Mutations in a minibinder against a DUF1273 domain-containing protein

The target was a DUF1273 domain-containing protein from an Oscillospiraceae bacterium.

Target sequence: MTSKNILHTCCFIGRRKIEESEGLTLSIRQHIERLITEERVNTFLFGSRSDFDRLCLKTVSELQKQYPHIKRIYVRAEFPFIDDTYKAYLLRSYDETYYPEAILGTGRAVYIRRNRHMIDNSRFCIVYLDEASAPRNSGTRQAVAYAKAKGAITVNIAEA

Starting binder sequence: MDPIARRLKFLIKDVRENKAALKENDDFDKEDKRIAMRSMNNAERELERLYRERRRSGGGDDD

All structures and binding effects described here were computed, not measured.

Trial 1. The binder received p.Val15Leu + p.Asn25Phe + p.Asp26Tyr + p.Phe28Glu. On the target, Val15 had touched Phe79, Asn25 had touched Tyr111, Asp26 had formed a salt bridge with Arg16, and Phe28 had lain against Arg49, Glu78 and Tyr111. Swapped into the starting design, these mutations impaired predicted binding. Leu15 still met Phe79, but Phe25 left the interface, Tyr26 only grazed Arg16, and Glu28 touched just Ser48. Losing the loop's charge pairing and aromatic contacts probably contributed.

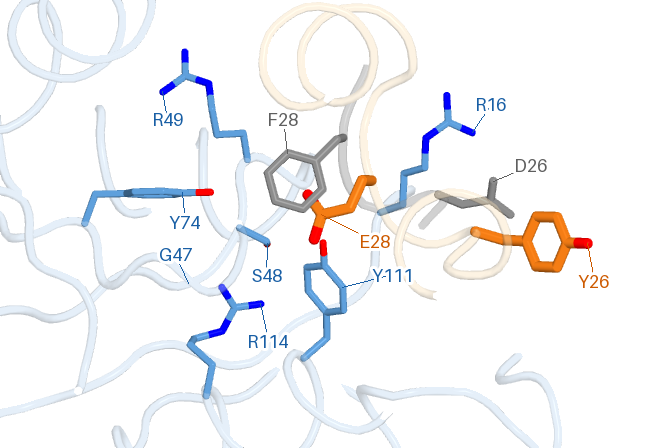
Binder p.Phe28Glu + p.Asp26Tyr near target Arg16, Ser48, Arg49 and Tyr111, with old side chains gray, new ones orange and target residues blue. These views use one predicted model apiece and draw its polar contacts as dashes; a bond that most other predictions lack is treated as absent in the text.

Trial 2. The mutation p.Val15Tyr enlarged the first-helix residue resting on target Phe79. The binder was predicted to bind much worse. No reliable bound arrangement emerged, suggesting too little room for an aromatic ring.

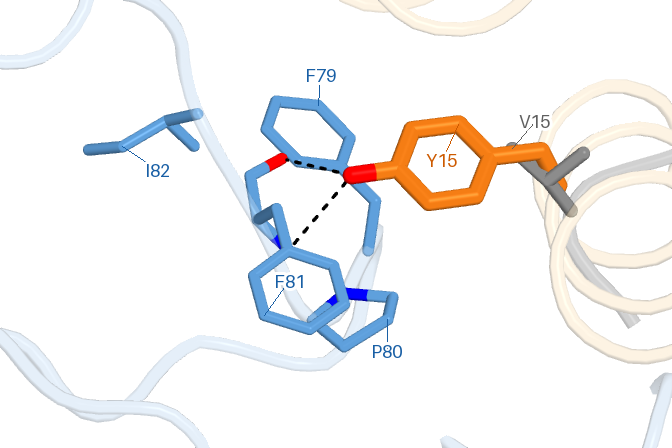
Binder p.Val15Tyr with target Phe79, Pro80, Phe81 and Ile82.

Trial 3. Next came p.Glu17Asp + p.Asn18Asp + p.Glu24Arg + p.Leu47Pro. Glu17 had touched target Gly107, Asn18 had hydrogen-bonded to the Glu78 backbone, Glu24 had paired with Arg108, and Leu47 had contacted Phe79. The prediction flagged a large possible affinity loss, and the complex could not be modelled with confidence. Aspartate cannot replace an amide as a hydrogen-bond donor, arginine could repel Arg108, and proline disrupts helices, so several causes were plausible.

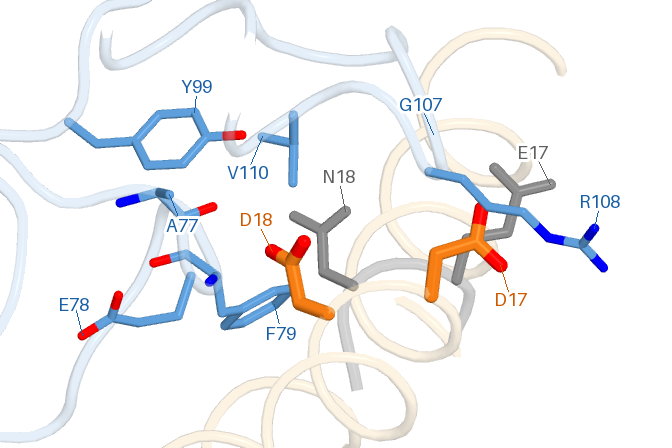
Binder p.Asn18Asp + p.Glu17Asp near target Glu78, Phe79, Tyr99 and Gly107.

Trial 4. In the second helix, p.Ala36Tyr replaced a methyl group lying against target Tyr86. Introduced into the incumbent, it severely impaired predicted binding. The binder's placement became uncertain, probably because the ring could not fit where the helix approached the target closely.

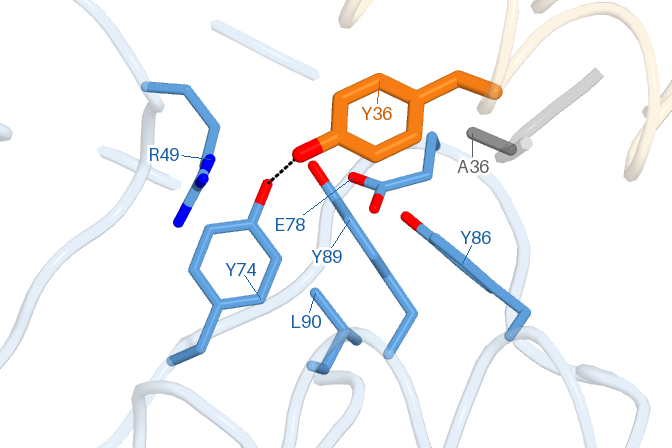
Binder p.Ala36Tyr with target Tyr74, Glu78, Tyr86 and Tyr89.

Trial 5. The mutation p.Val15Ala shortened the side chain facing target Phe79. The binder was predicted to bind better and became the incumbent. Ala15 retained that contact, binder Leu11 reached target Phe81, and binder Asn18 gained a hydrogen bond to target Tyr99, although binder Asp27 lost its side-on contact with target Arg16. A smaller residue may have let the helix settle more snugly, consistent with the leucine and tyrosine results.

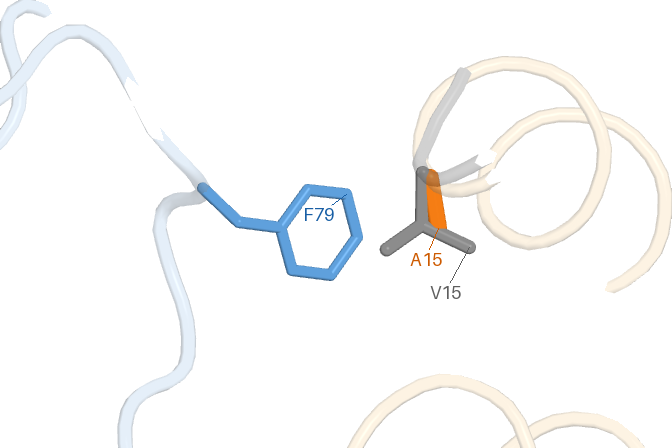
Binder p.Val15Ala with target Phe79.

Trial 6. The pair p.Arg7Trp + p.Met40Lys altered a first-helix residue skimming target Leu104 and a second-helix residue lying across Glu78 and Phe79. A large possible affinity loss was predicted. Trp7 made no lasting contact. Lys40 touched Phe79 and hydrogen-bonded to the Glu78 backbone, while binder Asn18 lost its bonds to that backbone and to target Tyr99. Lysine may have competed with Asn18, though its effect was not isolated.

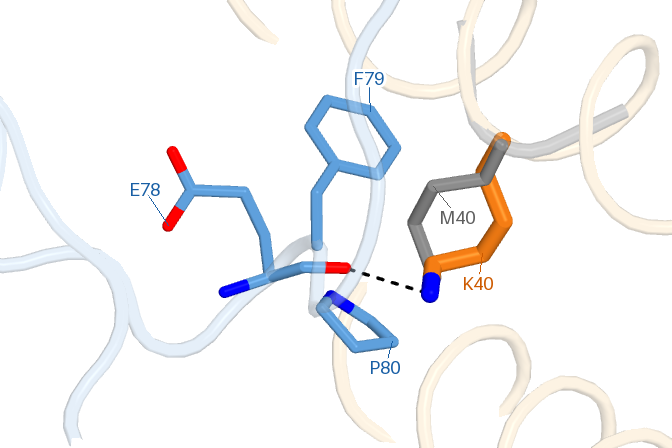
Binder p.Met40Lys with target Glu78, Phe79 and Pro80.

Trial 7. This trial combined p.Leu11Ile + p.Glu31Asp. Leu11 had contacted target Phe81 and Leu104, whereas Glu31 had only brushed Tyr89. In the incumbent, the pair weakened predicted binding. Asp31 remained marginal, Ile11 shifted to Phe79, and binder Asn18 lost its bond to target Tyr99. Branching nearer the backbone may have denied isoleucine the reach of leucine.

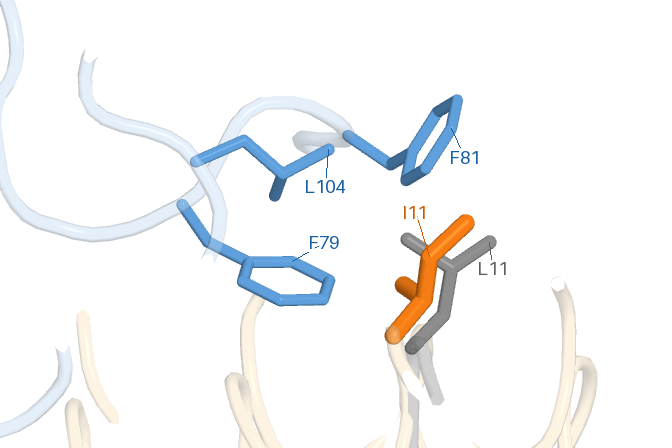
Binder p.Leu11Ile with target Phe79, Phe81 and Leu104.

Trial 8. The incumbent received p.Asp14Tyr + p.Met40Ile. Asp14 had hydrogen-bonded to the backbone of target Gly105, and Met40 had covered Glu78 and Phe79. The binder was predicted to bind better, and both mutations were carried forward. Tyr14 lay against Leu104 and Gly105, while Ile40 preserved methionine's contacts. Binder Asn18 gained contact with target Phe79, and binder Leu11 released target Leu104. Added nonpolar contact plausibly outweighed the lost hydrogen bond, but neither mutation could be credited alone.

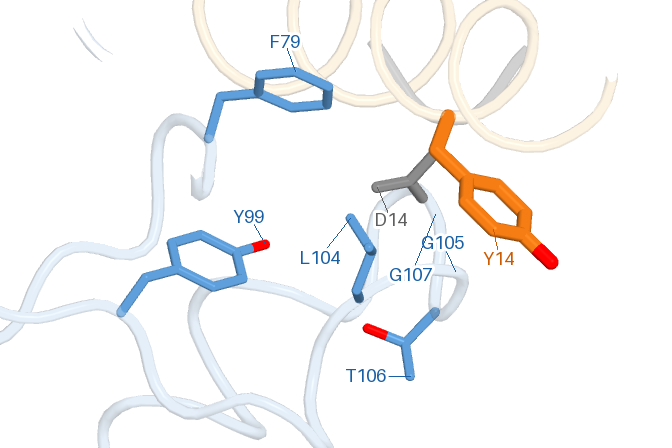
Binder p.Asp14Tyr with target Phe79, Tyr99, Leu104 and Gly105.

Trial 9. Both p.Ile35Leu + p.Arg54His lay in the second helix. Ile35 had rested against target Tyr86 and Tyr89, while binder Arg54 had no persistent target partner. The prediction indicated a possible affinity loss. Leu35 touched the same tyrosines and His54 stayed clear of the target, so the contacts did not explain the decline.

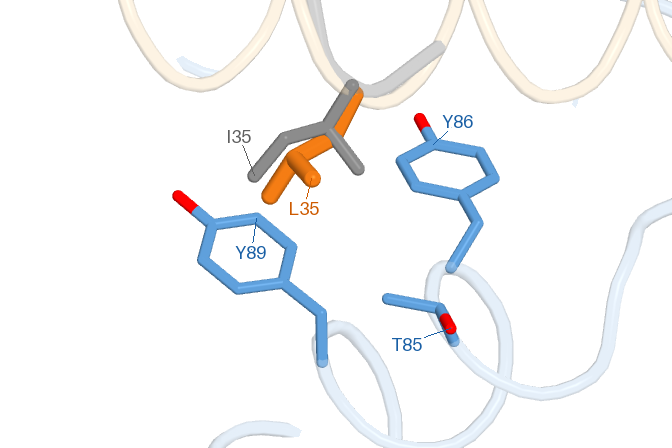
Binder p.Ile35Leu with target Thr85, Tyr86 and Tyr89.

Trial 10. The mutation p.Asn18Tyr replaced an amide that touched target Phe79 and hydrogen-bonded to Tyr99 and the Glu78 backbone. Placed in the incumbent, it greatly impaired predicted binding. Tyr18 contacted Phe79, Leu104, Gly107 and Val110 and bonded to the backbones of Ile103, Gly105 and Thr106. However, the original hydrogen bonds vanished, and binder Asp32 no longer lay against target Tyr89. The compact amide apparently fitted better than a ring with more extensive contacts.

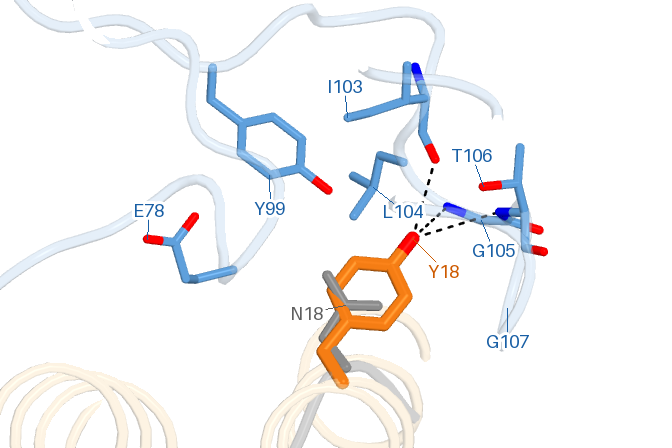
Binder p.Asn18Tyr with target Glu78, Tyr99 and the Ile103 to Gly107 segment.

Trial 11. The pair p.Leu22Ser + p.Asn25Asp changed residues near target Tyr111, which Leu22 had grazed from the first helix and Asn25 had contacted from the loop. The binder was predicted to bind much worse, and no dependable complex was obtained. Serine might have destabilized the helix, or aspartate overloaded an already acidic loop.

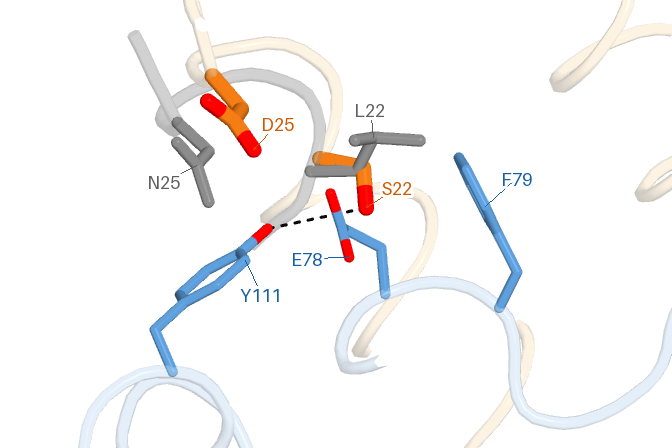
Binder p.Leu22Ser + p.Asn25Asp with target Glu78, Phe79 and Tyr111.

Trial 12. In p.Leu11Ala + p.Ala36Lys, the original residues had contacted target Phe81 and Tyr86, respectively. The computation flagged a large possible affinity loss. Ala11 scarcely reached Phe79, while Lys36 touched Glu78 and hydrogen-bonded to Tyr74. Binder Phe28 lost target Glu78 amid wider rearrangement. Position 11 had probably become too short, and position 36, as with tyrosine, too bulky.

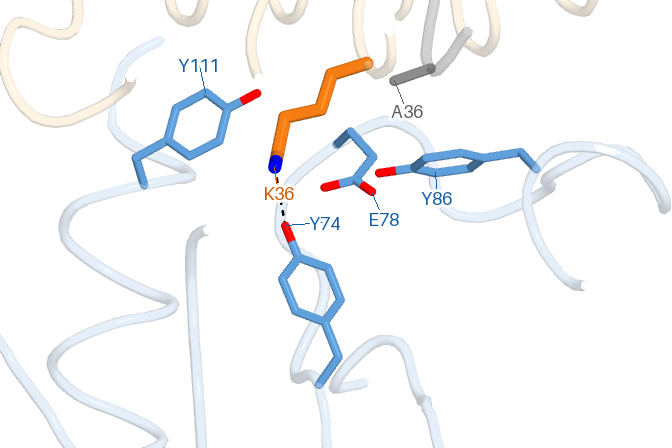
Binder p.Ala36Lys with target Tyr74, Glu78, Tyr86 and Tyr111.

Trial 13. The next set was p.Leu22Ile + p.Asp32Glu + p.Ala36Tyr + p.Ala43Gly. On the target, Leu22 had skimmed Tyr111, Ala36 had touched Tyr86, and Ala43 had touched Phe79. Asp32 had formed salt bridges with Arg49 and Arg54 and a hydrogen bond with Tyr89. Substituted into the incumbent, the set severely impaired predicted binding and left the binding mode unresolved. Tyr36 had done likewise alone, so little could be inferred about the others.

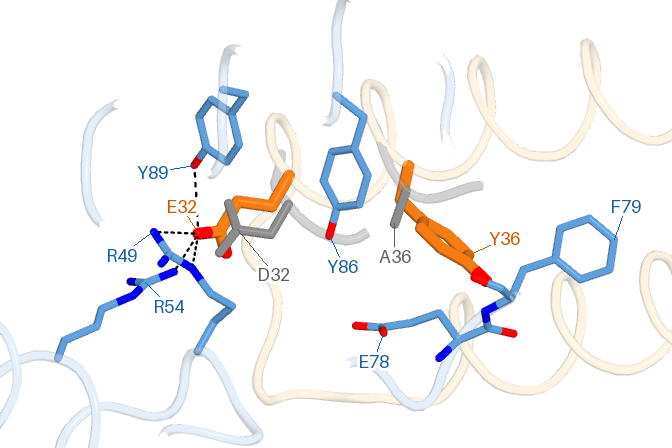
Binder p.Asp32Glu + p.Ala36Tyr with target Arg49, Arg54, Tyr86 and Tyr89.

Trial 14. The pair p.Ala21Leu + p.Ala43Ser replaced alanines facing target Tyr111 and Phe79, respectively. The binder was predicted to bind much worse. Ser43 retained Phe79, and Leu21 touched Arg108 and made a backbone hydrogen bond to Tyr111. Binder Asn25 and Phe28 both lost that tyrosine, suggesting that leucine had displaced the loop, although serine's polarity could also have mattered.

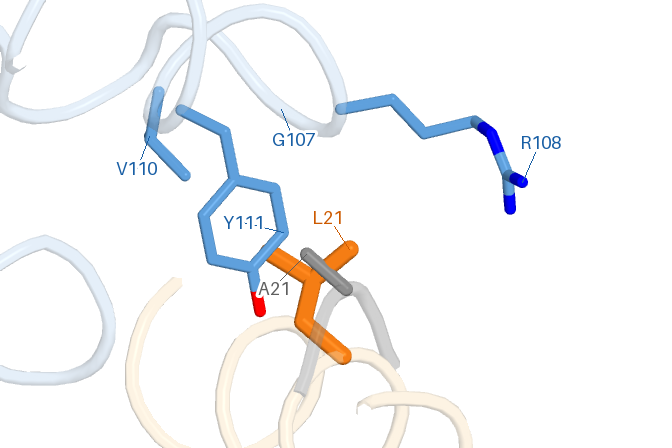
Binder p.Ala21Leu with target Gly107, Arg108, Val110 and Tyr111.

Trial 15. The binder received p.Ile40Gln + p.Asn42Gly. Ile40 had contacted target Glu78 and Phe79, and Asn42 had hydrogen-bonded to Asp83. A large possible affinity loss was predicted. Gln40 kept only Phe79, Gly42 left the interface, and binder Asn18 lost target Phe79. Glutamine, like lysine, may have been too polar here, while glycine removed a hydrogen bond and could have loosened the helix.

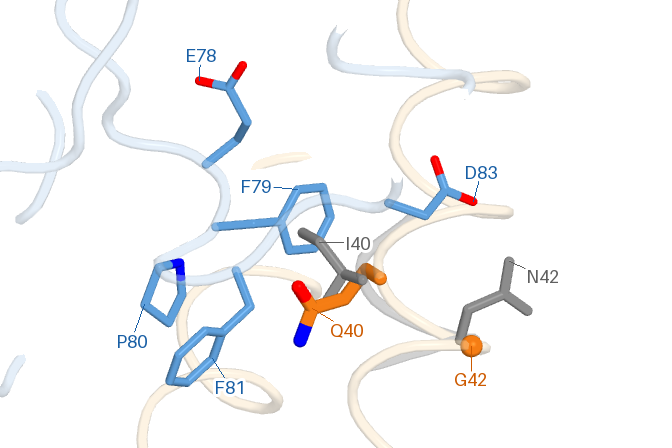
Binder p.Ile40Gln + p.Asn42Gly with target Glu78, Phe79 and Asp83.

Trial 16. This trial combined p.Lys23Arg + p.Lys33Phe + p.Ile35Leu + p.Arg55Val. Of the original residues, only Ile35 had consistently touched the target, at Tyr86 and Tyr89. Swapped into the incumbent, the set boosted predicted binding and was retained. Leu35 kept both tyrosines, the other new residues stayed off the interface, and binder Glu31 settled against target Tyr89. Because Leu35 had also accompanied a decline, it could not take the credit, and the contacts left the gain largely unexplained.

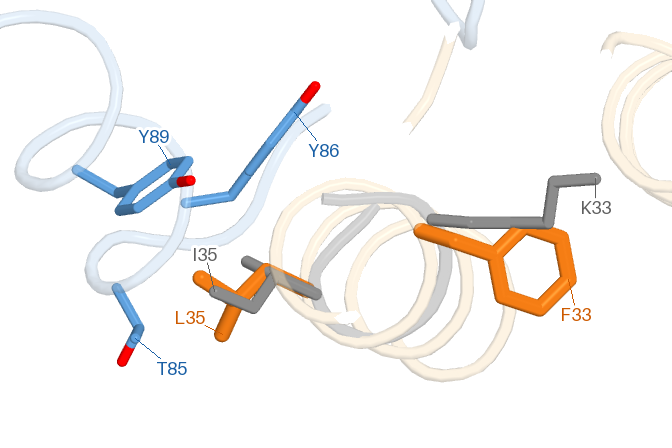
Binder p.Ile35Leu + p.Lys33Phe with target Thr85, Tyr86 and Tyr89.

The best design was that of trial 16, carrying p.Asp14Tyr + p.Val15Ala + p.Lys23Arg + p.Lys33Phe + p.Ile35Leu + p.Met40Ile + p.Arg55Val. Its interface was confidently modelled, and it was predicted to bind far better than the starting design.

Final binder sequence: MDPIARRLKFLIKYARENKAALRENDDFDKEDFRLAMRSINNAERELERLYRERVRSGGGDDD

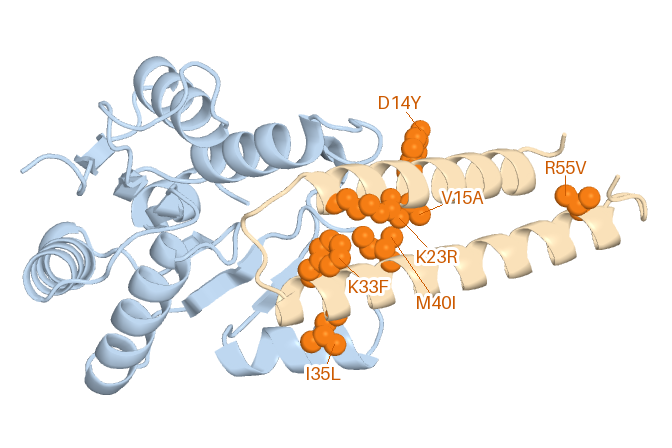
The final complex, with the target pale blue, the binder pale orange and side chains differing from the start shown as orange spheres.

The predictions favored a close, largely nonpolar fit around target Phe79, supplied by binder Ala15, Ile40, Ala43 and Leu47. Alongside these, binder Leu11 reached target Phe81 and binder Tyr14 covered target Leu104 and Gly105. Position 18 was best served by asparagine, bonding to target Tyr99 and the Glu78 backbone. Target Tyr86 and Tyr89 accepted isoleucine or leucine at position 35, with a small residue preferred at 36, while target Tyr111 met binder Ala21, Asn25 and Phe28.

The favored designs also kept binder Asp26, Asp29 and Asp32 opposite target Arg16, Arg49 and Arg54, and binder Ser39 and Asn42 bonded to target Asp83, although none of these was tested alone. The predictions argued most clearly against aromatic bulk at positions 15, 18 and 36. More tentatively, on the evidence of combined mutations, they disfavored enlarging position 21, shortening position 11, placing polar side chains at 40, removing the loop's acidic and aromatic contacts, and putting proline or glycine in the second helix.